Antibody mutations at the surface of a MoaD/ThiS family protein

The binder covers a surface of beta strands and neighbouring loops on its target, a MoaD/ThiS family protein from Thermoprotei. Leucine, valine, isoleucine and proline make part of this surface hydrophobic, while another part carries acidic and basic side chains.

The target sequence is: MVKIKYIGYLAELAGRREEEFKINGKVKVKKLIEQRIKKGLEELVILVNGLPGSLETLVDDDDIVSILPVISGG

The starting antibody Fv is: VH: QVQLVQSGAEVKKPGASVKVSCKASGYTFTDFNMHWVRQAPGQGLEWMGYIKPKSGNTKYHQNFKDRVTMTRDTSISTAYMELSRLRSDDTAVYYCAREMDYDISGHFFAYWGQGTTVTVSS VL: DIVMSQSPSSLSASVGDRVTITCKSSQSLNYSKSGYVFLAWYQQKPGKSPKLLIYWASNLASGVPDRFSGSGSGTDFTLTISSLQPEDFATYYCQQLYSGVTFGQGTKLEIK

Modelled complex:
């Protein structure tokens, strides 16, 4: 299953710290998270297996996706 | 407590292969990718690649892709790195390393095995 | 590969000194305008495994004394030890993970 991790305030926004999906073939990150994150989707930092990714990144069933908030003056 | 325990030192001849093990404990083995990094005597750190323990899929650095095979056995939470066609310049300490606990996940290596010395000499 | 260059290759300093080690990358390590910087610093003592000091260029790893700090963005990065202690004798490595993984060649710090 693909694992999605929601970091910081995004865990509250998504209603969970992580979730798993069974997927067949490749799926865009956006498709996996758009039902959890309704606003500010384009402002997210997306890592796929620890590397820079995006909403358009295609992921497989064995991937780990981390969704992070931007750091602004933090 | 996350702990990575590696197999013991190896002495090999040129042309042989070596297989180093890394037994993980204190976390769910399939939740984090396992990396391998080596260090030749007096030299810096050289990343070799990683394995996704859930699927067994791998990504190798270009310098090693023809000679390295990374595997795992999820039933005993153990990762393996095998390097074939050894040369004297493969003499190094080989480390397994796990990614950081934070969901910022990536190649920030928060946990390291103790290292396995591999000596390749004729 | 992204090339990581450290400076200096070695240095000697006295207990209590402020020490600065630099690292330059061949390309930017910034994730767009997010504030995330794909750079880490490691400490390695003789005969031991590396120890993570700094992640995201400036965040202290758990258990790391606050005399260690990291700064920088883009291509230029600095590790600072504000008041050098005897246990800080080690080699220090920067690491990028923006694209694959590469380490700097190391900086050996000797305490006088």
């Amino acid at each position: 299953m693909v694992k999605i991790k929601y970091i910081g305030y995004l865990a509250e926004l998504a209603g969970r710290r992580e979730e798993e999906f069974k997927i067949n073939g490749k799926v865009k990150v956006k498709k996996l998270i758009e039902q959890r994150i309704k606003k500010g989707l384009e402002e997210l930092v997306i890592l796929v297996n620890g590397l820079p990714g995006s909403l358009e990144t295609l992921v497989d069933d064995d991937d780990i996706v981390s969704i992070l908030p931007v750091i602004s003056g933090g | 407590q996350v702990q990575l325990v590696q197999s013991g030192a190896e002495v090999k001849k040129p042309g042989a292969s070596v297989k180093v093990s890394c037994k993980a404990s204190g976390y769910t083995f399939t939740d984090f990718n396992m990396h391998w990094v080596r260090q030749a005597p007096g030299q810096g750190l050289e990343w070799m690649g990683y394995i996704k323990p859930k699927s067994g899929n791998t990504k190798y650095h270009q310098n090693f892709k023809d000679r390295v095979t990374m595997t795992r056995d999820t039933s005993i939470s153990t990762a393996y790195m095998e390097l074939s066609r050894l040369r004297s310049d493969d003499t190094a300490v080989y480390y397994c390393a796990r990614e950081m606990d934070y969901d910022i996940s990536g190649h920030f290596f928060a946990y390291w095995g103790q290292g396995t010395t591999v000596t390749v000499s004729s | 590969d992204i090339v990581m260059s450290q400076s200096p290759s070695s240095l000697s300093a006295s207990v209590g000194d402020r020490v600065t080690i630099t690292c330059k990358s061949s390309q930017s390590l910034n994730y767009s305008k997010s504030g995330y910087v794909f750079l880490a610093w490691y400490q390695q003592k003789p005969g031991k495994s590396p120890k993570l000091l700094i992640y995201w260029a400036s965040n202290l790893a758990s258990g790391v004394p606050d005399r260690f700090s990291g700064s920088g963005s883009g291509t230029d990065f600095t590790l600072t030890i504000s008041s050098l202690q005897p246990e800080d004798f080690a080699t220090y490595y920067c690491q990028q993970l923006y694209s694959g993984v590469t380490f700097g060649q190391g900086t050996k710090l000797e305490i006088k």

All structures and outcomes here come from computation, so a variant's standing reflects a predicted interface and no measured affinity. Binder residues carry H: for the heavy chain or L: for the light chain, and target residues have no prefix. Numbering runs sequentially along each chain. Each variant is made from, and compared with, the best design so far, called the parent.

Q: H:Asn33, in CDR-H1, only grazes Asn49. What comes of mutating H:Asn33 to Met?

A: The variant scores above the starting design and becomes the parent. Methionine rests against Asn49, probably because its longer, flexible side chain fills space that asparagine leaves open.

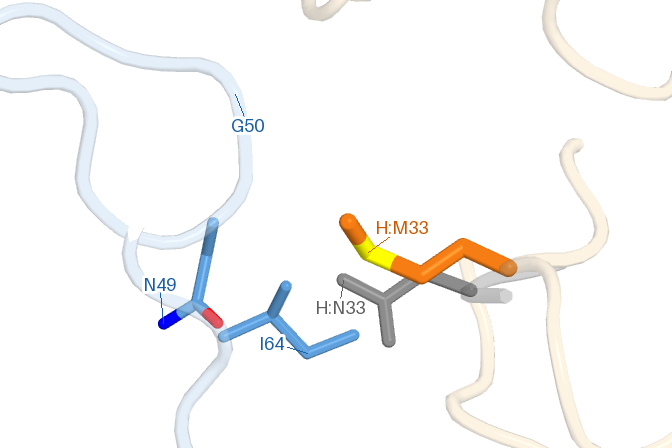
H:Asn33 to Met, with the old side chain gray, the new one orange, and target residues Asn49, Gly50 and Ile64 blue. Each close-up shows one of several predicted models, with close polar atoms joined by dashes; the text goes by what most predictions agree on, which may be fewer bonds.

Q: H:Lys52, in CDR-H2, hydrogen-bonds to Asn49 and forms salt bridges with Asp62 and Asp63. How does H:Lys52 to Asp fare?

A: It scores far below the parent, and lysine stays. The model cannot place this binder reliably, so its contacts are unknown. A likely cause is repulsion between the new carboxylate and the target's aspartates.

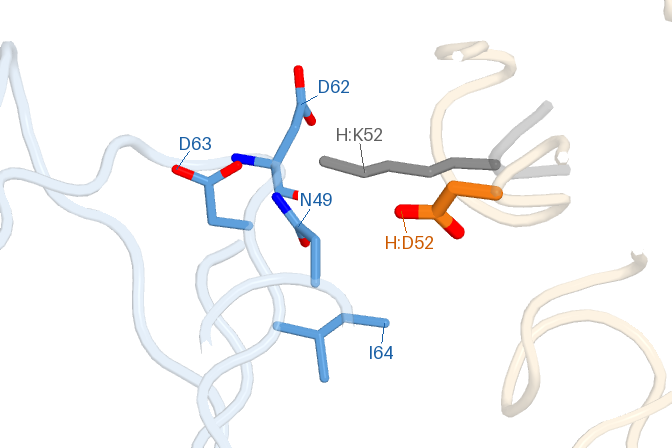
H:Lys52 to Asp, with Asn49, Asp62 and Asp63.

Q: L:Gly35, in CDR-L1, makes faint contact with Ile71. What does L:Gly35 to Val do?

A: This variant scores below the parent and is dropped. Valine packs against Ile71 and Ser72, but L:Ser34 loses its backbone hydrogen bond to Ile71, and L:Tyr36 loses its packing there. The loop may need glycine's small size or backbone freedom to position those neighbours.

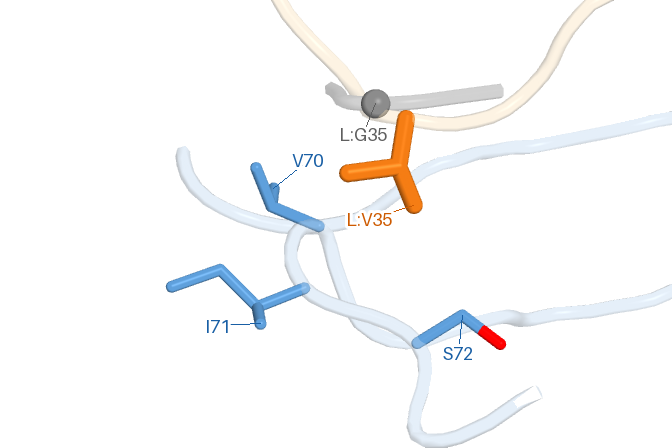
L:Gly35 to Val, with Val70, Ile71 and Ser72.

Q: H:Tyr102, in CDR-H3, lies against Lys5 and hydrogen-bonds to the Arg17 backbone. Where does H:Tyr102 to Glu land?

A: It scores above the parent and is carried forward. The new residue bonds to Lys5 through its own backbone, while H:Ser55 stops packing against Asp62. An acid may suit the positive charge of Lys5, but it also sits near the negative Glu18, so the contacts do not fully explain the gain.

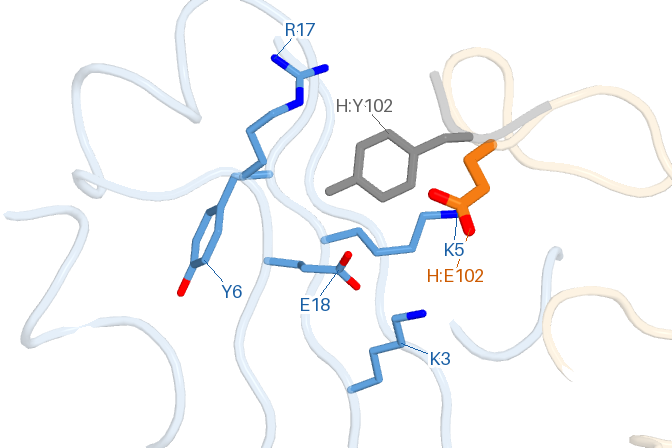
H:Tyr102 to Glu, with Lys5, Arg17 and Glu18.

Q: H:Ser105, also in CDR-H3, hydrogen-bonds to Ser66. What follows from H:Ser105 to Pro?

A: The score rises above the parent's, and proline is kept. Its ring sits against Leu47, Ser66 and Leu68, and both L:Ser34 and L:Tyr36 gain contact with Val70. Covering the leucines is plausibly worth more than the lost hydrogen bond, and proline may also steady the loop.

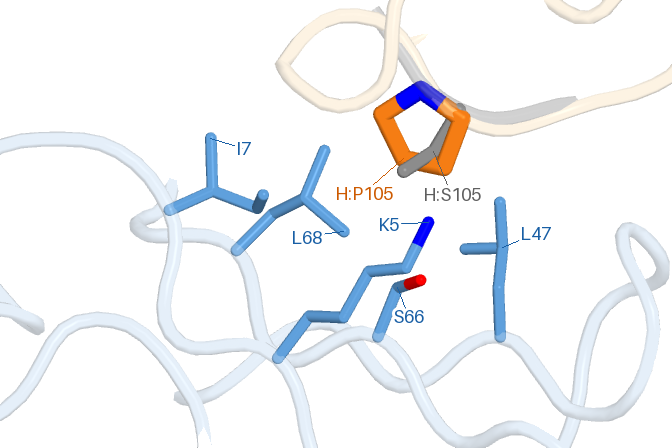
H:Ser105 to Pro, with Leu47, Ser66 and Leu68.

Q: H:Lys52 now contacts Asn49 and the Asp62 backbone, besides its salt bridges with Asp62 and Asp63. How does H:Lys52 to Asn compare?

A: It scores about level with the parent, which is retained. Asparagine keeps only the bond to the Asp62 backbone. Among other shifts, H:Ser55 and H:Asn57 lose their hydrogen bonds to Asp62, and L:Ser34 gains a backbone bond with Ser72. The salt bridges appear dispensable, which suggests that aspartate's penalty here comes from its negative charge.

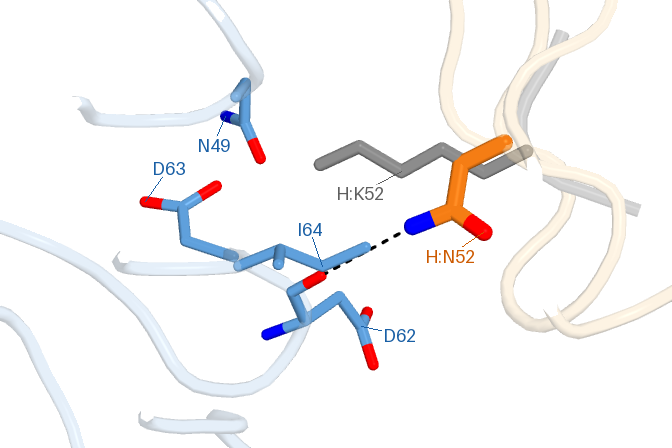
H:Lys52 to Asn, with Asn49, Asp62 and Asp63.

Q: H:Lys54, in CDR-H2, forms a salt bridge with Glu20. What happens when H:Lys54 to Asp reverses its charge?

A: The score hardly moves, and lysine remains. Aspartate pairs with Lys3 instead, though it also lies near Asp62. With partners of both signs in reach, this position seems to accept either charge.

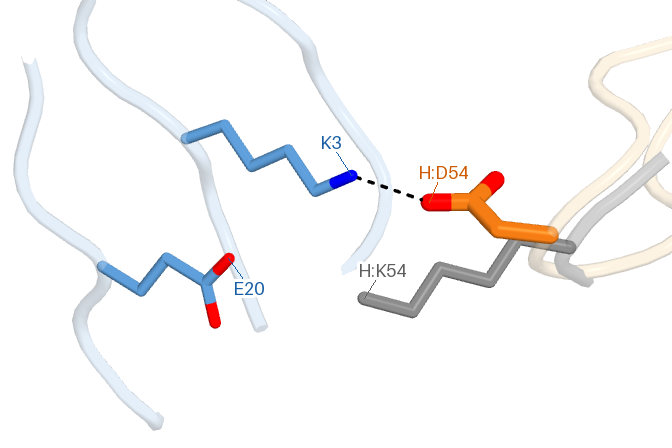
H:Lys54 to Asp, with Lys3 and Glu20.

Q: H:Asn57, in the same loop, touches Asp62 and hydrogen-bonds to it. What is the effect of H:Asn57 to Lys?

A: Variant and parent score about alike, so asparagine stays. Lysine makes a salt bridge with Asp62 and bonds to the Asp61 backbone, but H:Lys52 loses its bridge to Asp62 and H:Ser55 its hydrogen bond. These neighbours may simply be competing for the same carboxylate.

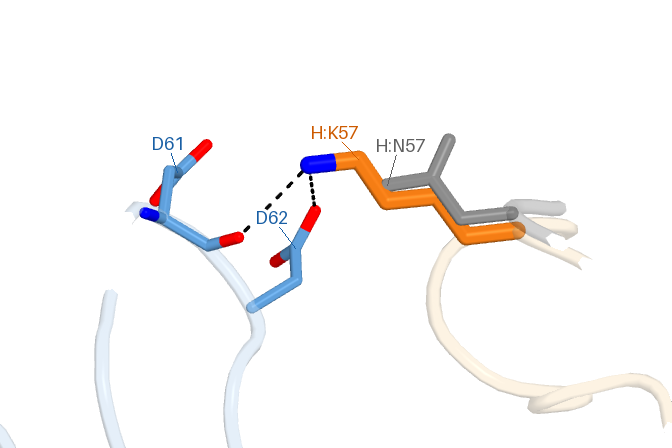
H:Asn57 to Lys, with Asp61 and Asp62.

Q: In the parent, H:Glu102 sits close to the like charge of Glu18. How does shortening it, H:Glu102 to Asp, turn out?

A: It scores roughly even, and glutamate is retained. Aspartate forms a salt bridge with Lys5, while L:Ser34 loses contact with Val70. Either acid seems to suit this spot, with no net reward for the bridge.

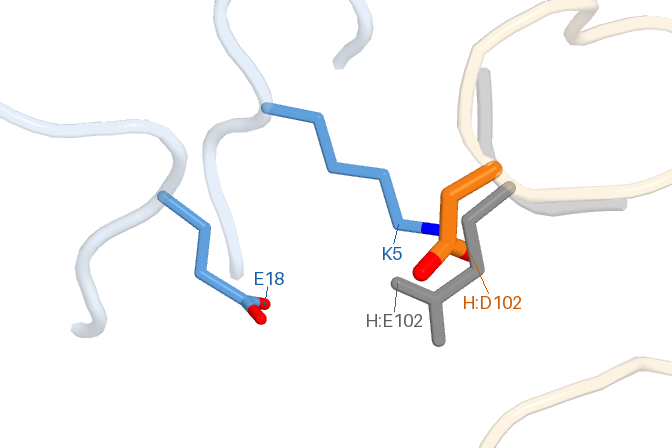
H:Glu102 to Asp, with Lys5 and Glu18.

Q: L:Tyr31, in CDR-L1, rests on Val45 and Pro52 and hydrogen-bonds to the backbones of Ile46 and Gly53. What results from L:Tyr31 to Phe?

A: The score is essentially unchanged, and the parent stands. Phenylalanine lacks the hydroxyl for those bonds but covers Val45, Leu47 and Pro52. Packing shifts elsewhere too, including the loss of L:Tyr36 from Pro69. The aromatic ring probably supplies most of this position's value.

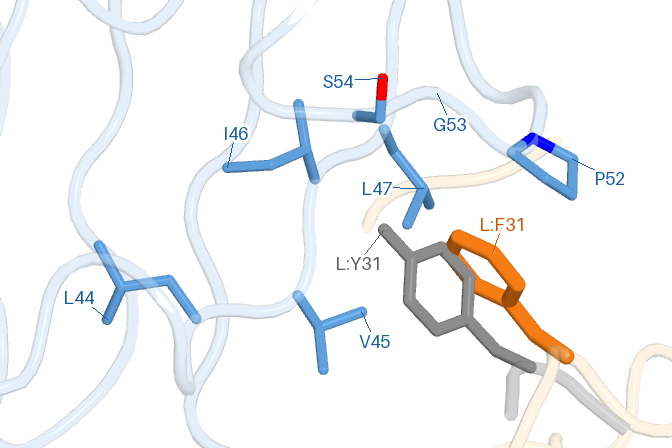
L:Tyr31 to Phe, with Val45, Ile46, Leu47, Pro52 and Gly53.

Q: H:Lys59, in CDR-H2, brushes Leu51. What about H:Lys59 to Arg?

A: This scores on a par with the parent and is not kept. Arginine contacts Leu51 just as lightly, so exchanging these long, positive side chains apparently changes little.

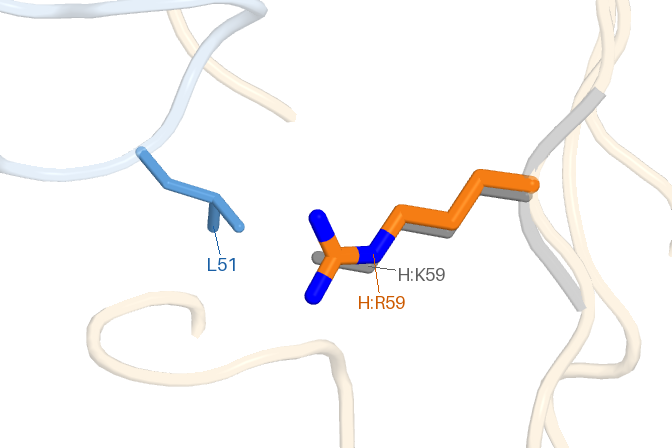
H:Lys59 to Arg, with Leu51.

Q: H:Pro105 lies against Leu47, Ser66 and Leu68. Where does H:Pro105 to Gly leave the design?

A: It scores below the parent, so proline stays. Glycine scarcely reaches Leu47, and although L:Trp56 in CDR-L2 picks up contact with that leucine, L:Ser34 and L:Tyr36 lose Val70. Like serine, glycine probably offers too little nonpolar surface or too much flexibility.

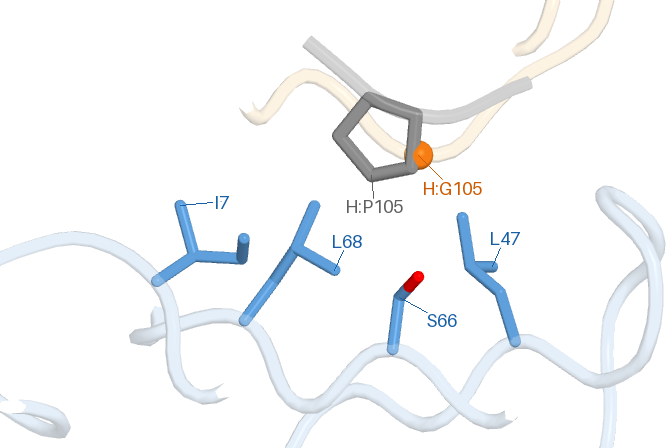
H:Pro105 to Gly, with Leu47, Ser66 and Leu68.

Q: H:His107, in CDR-H3, hydrogen-bonds to the Asn49 backbone and leans on Gly50 and Leu51. How does H:His107 to Leu do?

A: The two score about the same, and histidine remains. Leucine preserves the packing and makes a backbone-to-backbone bond with Gly50, while H:Lys54 loses its bridge to Glu20. Covering this target loop may matter more than which of the two side chains does it.

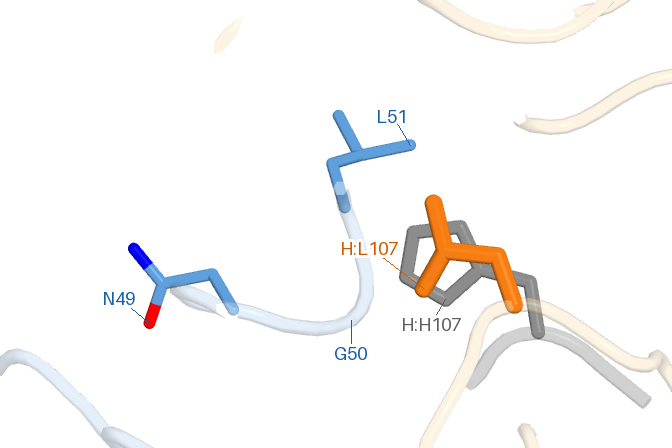
H:His107 to Leu, with Asn49, Gly50 and Leu51.

Q: L:Tyr98, in CDR-L3, packs against Pro52. What comes of L:Tyr98 to Phe?

A: It roughly ties with the parent, which carries on. Phenylalanine meets Pro52 as well, and L:Trp56 gains contact with Leu68. Aromatic rings pack well against proline, and the hydroxyl seems to add little.

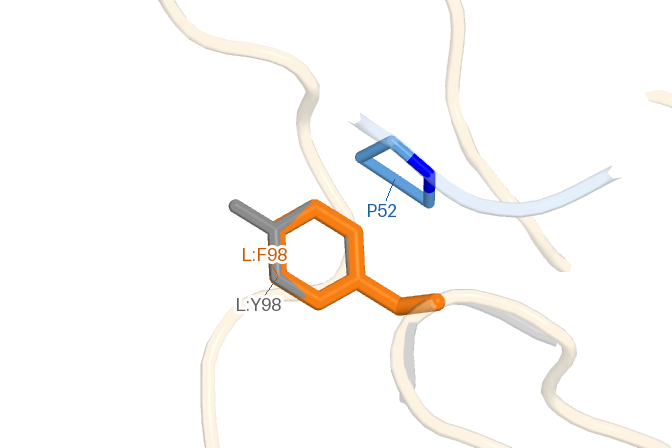
L:Tyr98 to Phe, with Pro52.

Q: L:Ser34, in CDR-L1, touches Val70 and shares a backbone hydrogen bond with Ile71. How does L:Ser34 to Asn compare?

A: The score holds about steady, and serine is kept. Asparagine only skims Val70, and L:Tyr36 loses its contact there too. The contacts do not explain why these losses cost so little.

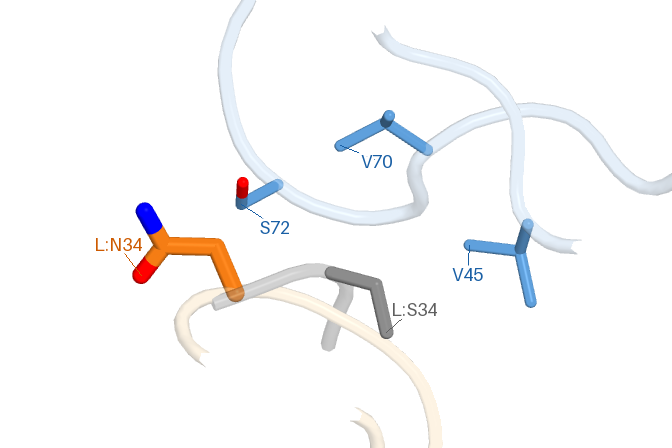
L:Ser34 to Asn, with Val45, Val70 and Ser72.

Q: H:Gly106, in CDR-H3, lightly contacts Leu47 and Gly50. What does H:Gly106 to Met do?

A: The variant scores below the parent and is set aside. Methionine packs against Leu47 and L:Trp56 gains Leu68, but H:Pro105 loses both leucines. The added bulk likely pushes proline off its seat.

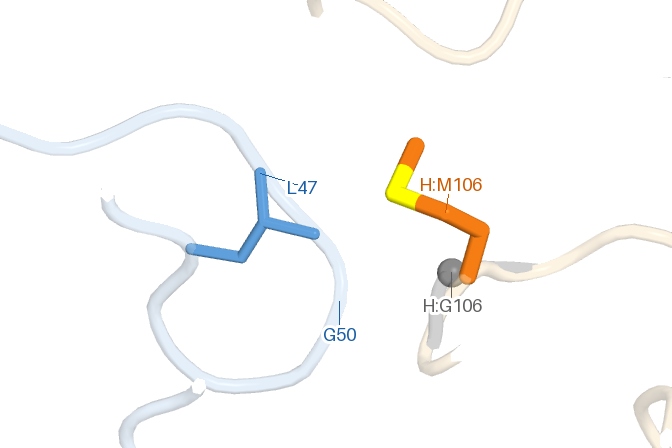
H:Gly106 to Met, with Leu47 and Gly50.

The best design overall combines H:Asn33 to Met, H:Tyr102 to Glu and H:Ser105 to Pro. It scores far above the start, and its interface is predicted with confidence.

Its sequence is: VH: QVQLVQSGAEVKKPGASVKVSCKASGYTFTDFMMHWVRQAPGQGLEWMGYIKPKSGNTKYHQNFKDRVTMTRDTSISTAYMELSRLRSDDTAVYYCAREMDEDIPGHFFAYWGQGTTVTVSS VL: DIVMSQSPSSLSASVGDRVTITCKSSQSLNYSKSGYVFLAWYQQKPGKSPKLLIYWASNLASGVPDRFSGSGSGTDFTLTISSLQPEDFATYYCQQLYSGVTFGQGTKLEIK

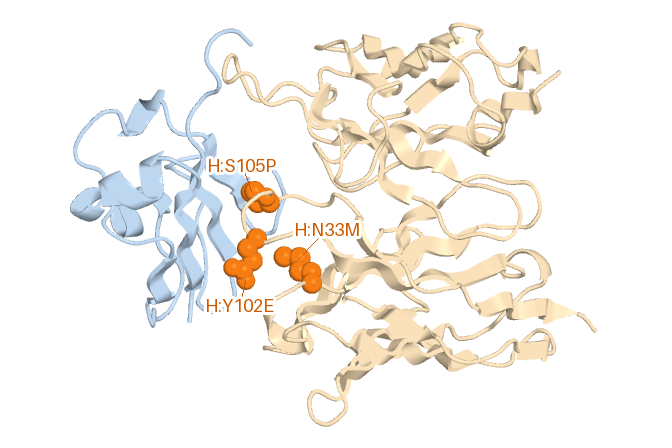
The whole final complex, with the target pale blue, the binder pale orange, and side chains that differ from the start as orange spheres.

The predictions favor a binder that covers this target's hydrophobic patch with rings. H:Pro105 sits on Leu47 and Leu68, while L:Tyr31, L:Phe38 and L:Tyr98 gather around Pro52, and L:Tyr36 covers Val45 and the stretch from Leu68 to Ile71. Phenylalanine serves about as well at L:31 or L:98, as does leucine at H:107. The roles of L:Tyr36 and L:Phe38 rest on modelled contacts alone, since neither is mutated.

On the polar side, the predictions favor methionine over asparagine at H:33, against Asn49, and an acid over tyrosine at H:102, near Lys5. Lysine or asparagine suits H:52 and H:57, either charge suits H:54, and a new salt bridge does not by itself lift the score. They disfavor aspartate at H:52, facing Asp62 and Asp63, and serine or glycine at H:105. They also argue against bulk in place of L:Gly35 or H:Gly106, where the larger side chains tried gain contacts at their neighbours' expense.